# A Helical Minibinder Against a DUF4158 Domain

The target is a DUF4158 domain-containing protein from Pseudomonadaceae, possibly one domain of a longer chain. The starting design is a 66-residue minibinder that faces it with two helices and their connecting loop.

Target sequence: MASLERTAYPTLSKTYSKAELQRDFSFSDDEIKWVRSKSKAPFHLNLAVLLKTFQVLRYFPDITDVPDQLVAFIRGELGQRSKVKFAEYKWFQQYRHMNAIRARLGVTAFYGSDAIEVAERHAKEMSFVLDQRADIINSVIEELICQDYELPAYSTLNDLAERIHTESQEAIFNLVVTRTSIEVIHKLRM

Starting binder sequence: MKLSSSEKSLLMIEVKSFFNKVIDLLFAIYEETSGDDEDDEVEEEYGKQADKIIKIFKGVMEEIRQ

The two are predicted to dock like this:
């Protein structure tokens, strides 16, 4: 089974250097203005953290799982005091914020779109040229990102790749068995 | 009748996709009804409807997993 560590599936680091924070998580004036225009004041931190993590992950993490160092950096970028905490999302409000981020970044949600068909088609094509499940997963990740889709959970990609790999192995086995049987029949003709 | 782990995974993907389409429809109706204004009373009402849909979705997902 392919493990997460052997793939290019995006994850957050436990810690970041100052250079990494500035490079990947700093805010432009336009982004700060957007956060303030798209959320009520108690939720500015929530929306900002979702925006910046989605930009590097291409999926939405649970904001309570985001490392404290990263949250503190983003809080500082918003000009907020250190005591400011996440506000408690109602489900519908969080959904609205996630959609606003998708629209801003031009990213299509994985569920309820053609992303599943894209992933399956691409995985099938790659299963005949790539030997390792991890490589198939990485190729699907690249294809989904290239076509501006949100990534699903890693387990979804792993399950899809495992199924496609099994189907391809069965197809190859059946071809070999059929060809071997024909060769045996030919040898019996004398 | 039992489903393989792969079949359950595919079915769960389809159910999630359907749920997202239903929620997108609810959101579109909310946007059309409220315009650009965020009214706490309107948002609370649509949030209650979303909660009912989420409860149904979770029940369906649990049935698939068993």
């Amino acid at each position: 089974m392919a493990s997460l560590e052997r793939t290019a599936y995006p994850t957050l680091s436990k810690t970041y250097s100052k250079a990494e924070l500035q490079r990947d998580f700093s805010f432009s004036d336009d982004e700060i203005k957007w956060v303030r225009s798209k959320s009520k004041a108690p939720f500015h931190l929530n929306l900002a953290v979702l925006l910046k993590t989605f930009q590097v992950l291409r999926y939405f993490p649970d904001i309570t799982d985001v490392p404290d160092q990263l949250v503190a950096f983003i809080r500082g970028e918003l000009g907020q005091r250190s005591k400011v905490k996440f506000a408690e999302y109602k489900w519908f409000q969080q959904y609205r914020h996630m959609n606003a981020i998708r629209a801003r970044l031009g990213v299509t949600a994985f569920y309820g779109s053609d992303a599943i068909e894209v992933a399956e088609r691409h995985a099938k094509e790659m299963s005949f040229v790539l030997d390792q499940r991890a490589d198939i997963i990485n190729s699907v990740i690249e294809e989904l990102i290239c076509q501006d889709y949100e990534l699903p959970a890693y387990s979804t990609l792993n399950d899809l790749a495992e199924r496609i790999h099994t189907e391809s192995q069965e197809a190859i086995f059946n071809l070999v068995v059929t060809r071997t049987s024909i060769e045996v029949i030919h040898k019996l003709r004398m | 009748m039992k489903l393989s782990s792969s079949e359950k995974s595919l079915l769960m993907i389809e159910v999630k996709s359907f749920f997202n389409k239903v929620i997108d429809l609810l959101f579109a109706i909310y946007e059309e009804t409220s315009g650009d204004d965020e009214d706490d009373e309107v948002e609370e009402e649509y949030g209650k409807q979303a909660d009912k849909i989420i409860k149904i979705f979770k029940g369906v997902m649990e049935e698939i997993r068993q």

The target's site includes helical residues Trp91, Phe92, Tyr95 and Arg96, loop residues Lys40, Tyr111 and Gly112, and a further helical surface bearing Ile116, Asp159 and Arg163. All structures and binding effects here are computed predictions, not laboratory measurements. Every replacement is made in the binder, and each variant is compared with the working design, the best found so far.

## 1. Ser17 to Asp

Carrying Ser17 to Asp, the binder probably binds about as well as the starting design. Both residues, on the first helix, hydrogen-bond to the backbone of target Gly112. Aspartate adds packing on target Ile116, while binder Asn20 loses a hydrogen bond, so the changes may cancel. Serine stays.

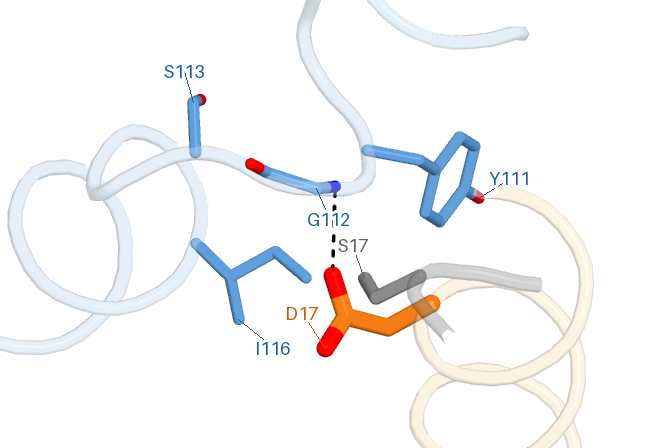
Ser17 to Asp beside target Tyr111, Gly112, Ser113 and Ile116, with the old side chain gray, the new one orange and target residues blue. Only one of the repeated predictions is pictured each time, with dashes for its possible hydrogen bonds; the text counts only contacts that most of the models share.

## 2. Ala50 to Glu

Introducing Ala50 to Glu is predicted to lower binding. Alanine, on the second helix, packs against target Trp91. The variant cannot be placed reliably, so its contacts are unknown, but a larger, charged group plausibly fits poorly against this aromatic surface. Alanine stays.

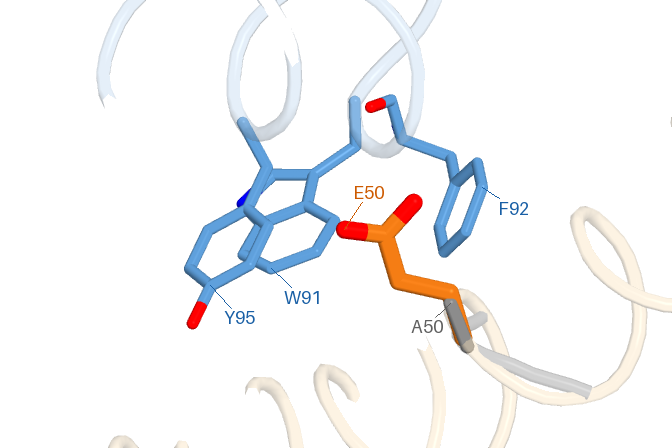
Ala50 to Glu, laid onto the earlier design's pose, near target Trp91, Phe92 and Tyr95.

## 3. Glu38 to Gln

Following Glu38 to Gln, the modelled complex is more stable. The loop glutamate packs on target Lys40 and forms a salt bridge with target Arg96, whereas glutamine only grazes them. These contacts do not explain the gain, though removing a charge may ease repulsion within the binder's very acidic loop. This variant becomes the working design.

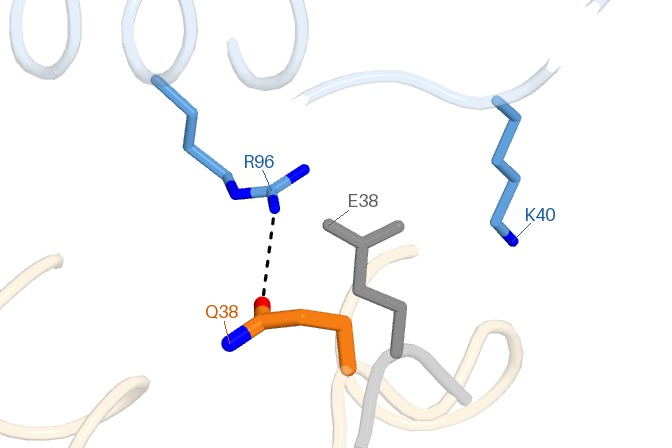
Glu38 to Gln near target Lys40 and Arg96.

## 4. Ser6 to Ala, Ser9 to Gln, Ile13 to Leu and Asn20 to Gln

With these four replacements in the first helix, the predicted interaction gains strength. Ala6 rests on target Arg163, which serine scarcely reached. Gln9 packs on target Asp159 without serine's hydrogen bond, and Leu13 keeps target Tyr111 and Ile116 but leaves Thr156. Gln20 exchanges a hydrogen bond to the target's Tyr111 backbone for added packing on Gly112. No single replacement can take the credit, and all four are carried forward.

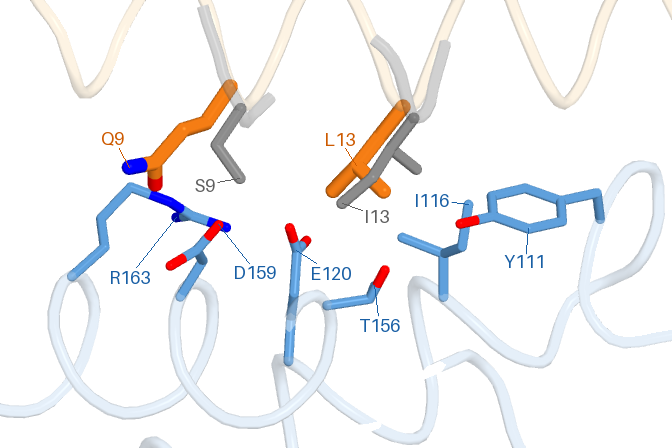
Ile13 to Leu and Ser9 to Gln among target Tyr111, Ile116, Thr156 and Asp159.

## 5. Tyr46 to His

If Tyr46 is replaced by His, binding is likely to be much poorer. Tyrosine packs from the second helix onto target Phe92. Histidine makes no lasting contact, and binder Tyr30 loses its packing on target Arg96. The smaller, more polar ring probably covers Phe92 inadequately, and tyrosine is retained.

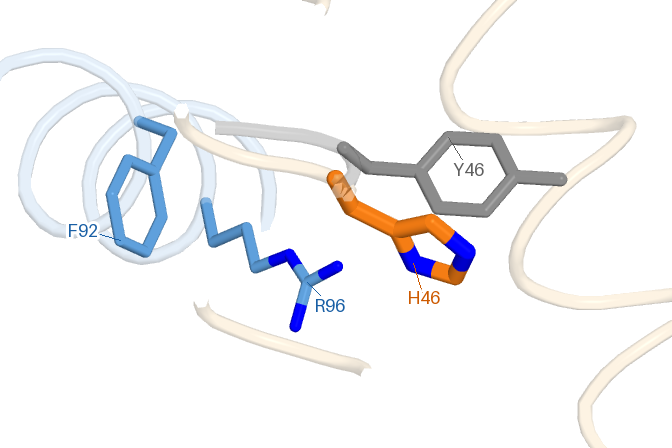
Tyr46 to His near target Phe92 and Arg96.

## 6. Asp51 to Ile

Carrying Asp51 to Ile, the design is probably a far weaker binder. Aspartate only brushes target Trp91, and isoleucine finds no stable partner. Although polar contacts appear elsewhere, binder Phe19, Gln20 and Tyr30 lose packing on target Trp91, Gly112 and Arg96, respectively. The damage may therefore be indirect, through a shift in how the helices sit. Aspartate stays.

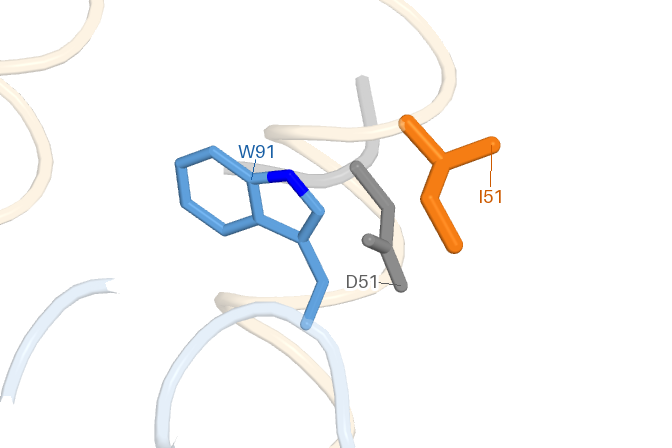
Asp51 to Ile beside target Trp91.

## 7. Phe27 to Leu

Introducing Phe27 to Leu is expected to raise binding. Leucine, on the first helix, keeps phenylalanine's contacts with target Phe92, Tyr95 and Arg96 and adds Asn99. Binder Leu26 now packs on Phe92, and binder Gln20 packs on and hydrogen-bonds to Tyr95. The smaller side chain may let the helix settle closer. Leu27 joins the working design.

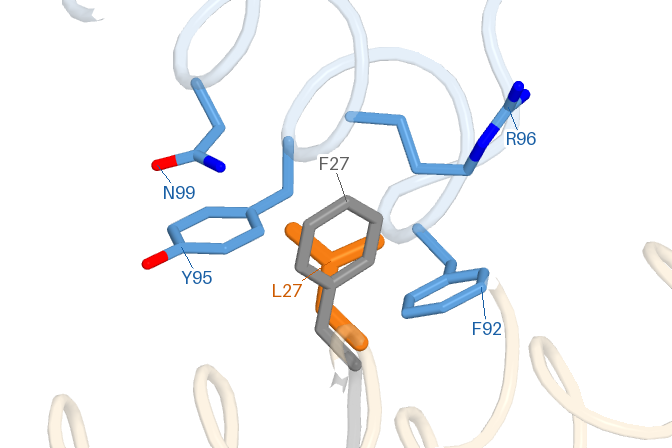
Phe27 to Leu among target Phe92, Tyr95, Arg96 and Asn99.

## 8. Ile23 to Met

Following Ile23 to Met, the modelled complex is about equally stable. Both side chains pack on target Trp91 and Tyr95, suggesting that either nonpolar shape suits these rings. An added backbone hydrogen bond between binder Gln20 and Tyr95 brings no clear benefit, and isoleucine remains.

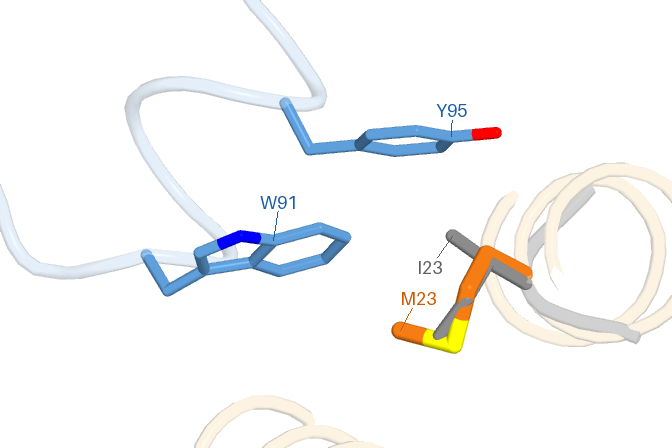
Ile23 to Met against target Trp91 and Tyr95.

## 9. Ala6 to Asp, Lys21 to Glu, Tyr30 to Trp and Glu43 to Phe

The predicted interaction of this variant loses much of its strength. Asp6 still touches target Arg163 but brings a like charge near target Glu167, while Glu21 keeps lysine's contact with target Gly112. Trp30 loses target Phe92. Phe43 packs on target Phe92, Gln93 and Arg96 but gives up salt bridges to Lys40 and Arg96. Several causes are plausible, and none of the replacements is kept.

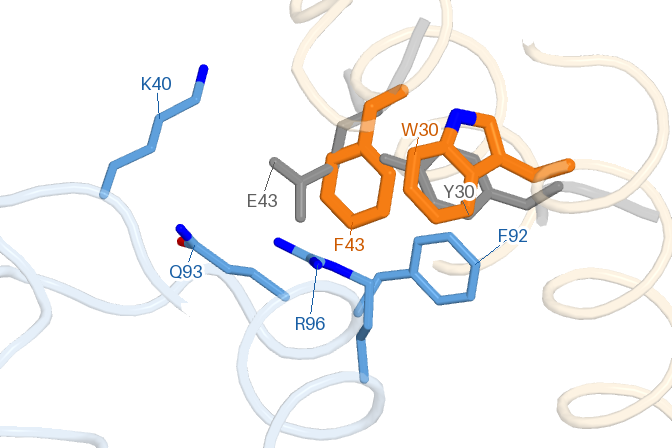
Glu43 to Phe and Tyr30 to Trp near target Lys40, Phe92, Gln93 and Arg96.

## 10. Asp36 to Gly

If Asp36 is replaced by Gly, binding is likely to be comparable. Neither loop residue holds a contact with the target. Binder Gln38 gains backbone hydrogen bonds to target Ser37 and Lys40, perhaps through greater loop flexibility, without evident advantage. The working design is unchanged.

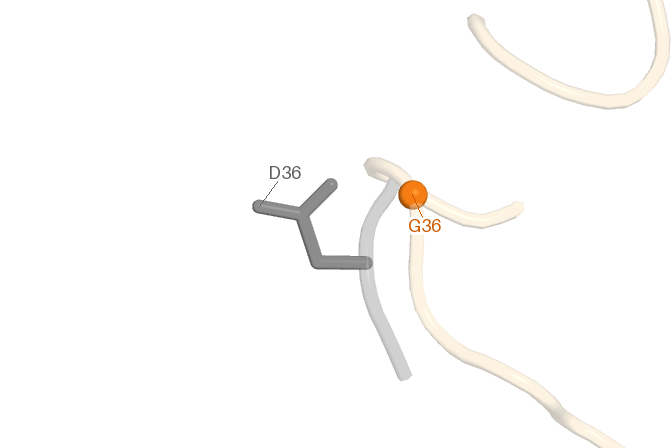
Asp36 to Gly, with no target residue close enough to be drawn.

## 11. Gly47 to Leu

Carrying Gly47 to Leu, the binder probably holds the target far more weakly. Glycine, on the second helix, hardly meets target Phe92. Leucine packs on it and on target Lys90, but binder Leu26 loses Phe92 and binder Tyr30 loses target Arg96. The added bulk may prop the surfaces apart, and glycine stays.

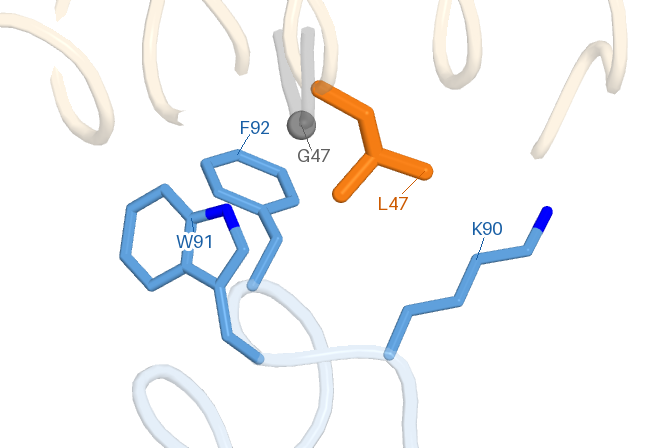
Gly47 to Leu near target Lys90, Trp91 and Phe92.

## 12. Ala6 to Ser

Introducing Ala6 to Ser is predicted to leave binding intact. Both small residues pack on target Arg163. This reversion suggests that the gain in variant 4 owes more to its other replacements. Alanine remains.

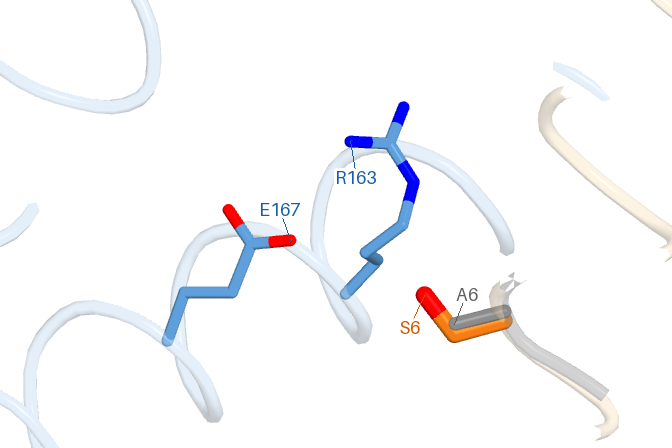
Ala6 to Ser near target Arg163 and Glu167.

## 13. Tyr30 to Trp

Following Tyr30 to Trp alone, the modelled complex is much less stable. Tyrosine packs on target Phe92 and Arg96, but tryptophan keeps only Arg96, perhaps because its larger ring cannot fit alongside both. A new salt bridge from binder Glu44 to target Lys90 does not compensate. This replacement could by itself account for the loss in variant 9, and tyrosine stays.

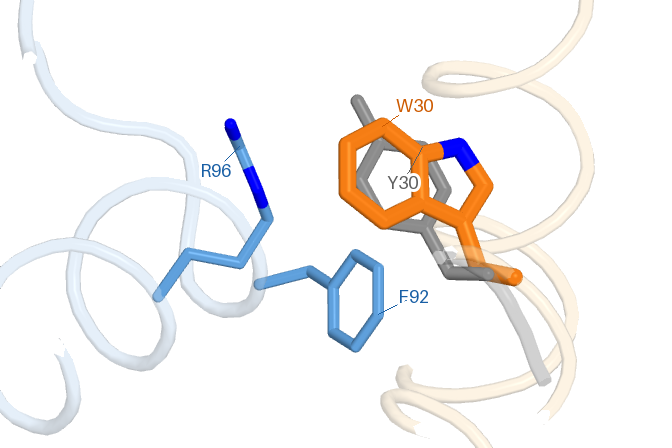
Tyr30 to Trp beside target Phe92 and Arg96.

## 14. Lys16 to Arg, Gly47 to Ile, Ala50 to Leu and Ile54 to Leu

This variant's computed interaction falls far short of the working design's. Arg16 and Leu54 preserve contacts with target Tyr111 and Trp91, respectively. Ile47 packs on target Phe92, while Leu50 keeps Trp91 but loses Phe92. Binder Phe19, Leu26 and Leu27 each lose a contact. Crowding at positions 47 and 50 would fit the earlier variants, though it is not isolated here. The set is dropped.

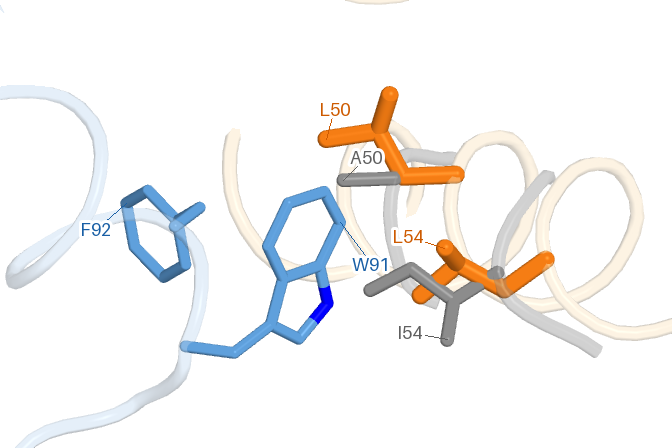
Ala50 to Leu and Ile54 to Leu against target Trp91 and Phe92.

## 15. Leu10 to Phe, Ser17 to Arg, Glu44 to Arg and Tyr46 to Phe

If these four replacements are made, binding is likely to be poorer. Phe10 loses leucine's packing on target Arg163, and binder Ala6 also leaves that residue. Arg17 trades the hydrogen bond to target Gly112 for one to the Ser113 backbone and a salt bridge with Glu117. Arg44 loses a faint contact with target Lys90, while Phe46 still packs on target Phe92. Looser packing along the first helix may be responsible, but the effects cannot be separated. None is retained.

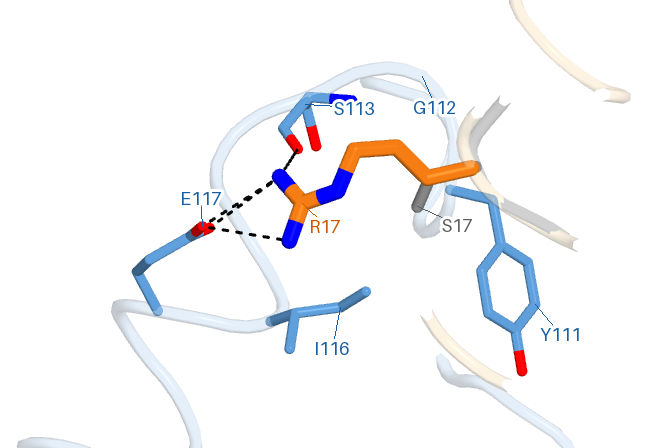
Ser17 to Arg near target Gly112, Ser113, Ile116 and Glu117.

## 16. Ala6 to Tyr

Carrying Ala6 to Tyr, the binder is probably no different in strength. Tyrosine keeps target Arg163 and adds packing and a hydrogen bond with target Thr166. This edge of the interface appears to offer room but little reward, so alanine stays.

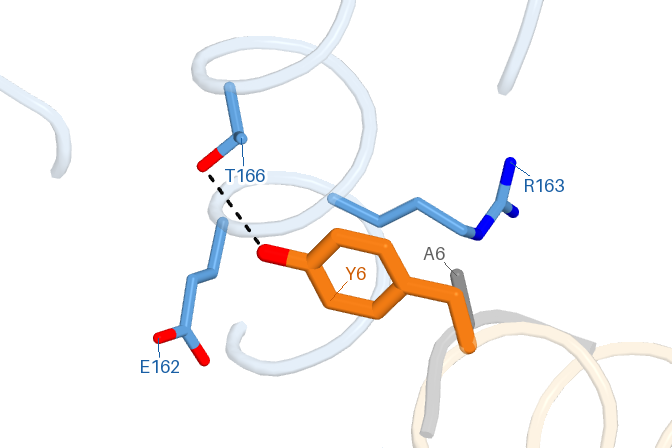
Ala6 to Tyr near target Glu162, Arg163 and Thr166.

## The final design and what the target wants

The best design is variant 7, which combines Ser6 to Ala, Ser9 to Gln, Ile13 to Leu, Asn20 to Gln, Phe27 to Leu and Glu38 to Gln. It is predicted to bind far better than the start, with a confidently modelled interface.

Final binder sequence: MKLSSAEKQLLMLEVKSFFQKVIDLLLAIYEETSGDDQDDEVEEEYGKQADKIIKIFKGVMEEIRQ

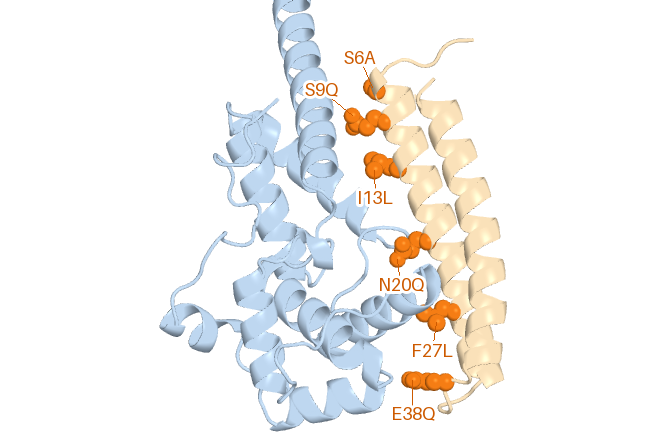
The whole final complex, with the target pale blue, the binder pale orange and side chains that differ from the start as orange spheres.

The predictions favor a close nonpolar fit around target Trp91, Phe92 and Tyr95, supplied by binder Phe19, Ile23, Leu26, Leu27, Tyr30, Tyr46, Ala50 and Ile54. They prefer leucine to phenylalanine at 27, tyrosine at 30 and 46, and small residues at 47 and 50. Position 23 also accepts methionine.

Around this core, binder Leu13 packs on target Tyr111 and Ile116, and binder Leu10 on target Arg163. Binder Ser17, Gln20 and Asp24 supply hydrogen bonds, while acidic Asp40 and Glu43 meet the target's basic Lys40 and Arg96. Neutral glutamine is favored over glutamate at binder position 38, and positions 6 and 36 tolerate change.

The predictions argue against bulk at 47, glutamate at 50, tryptophan at 30, histidine at 46 and isoleucine at 51. An added contact appears to be worth little when it disturbs the packing around the target's aromatic rings.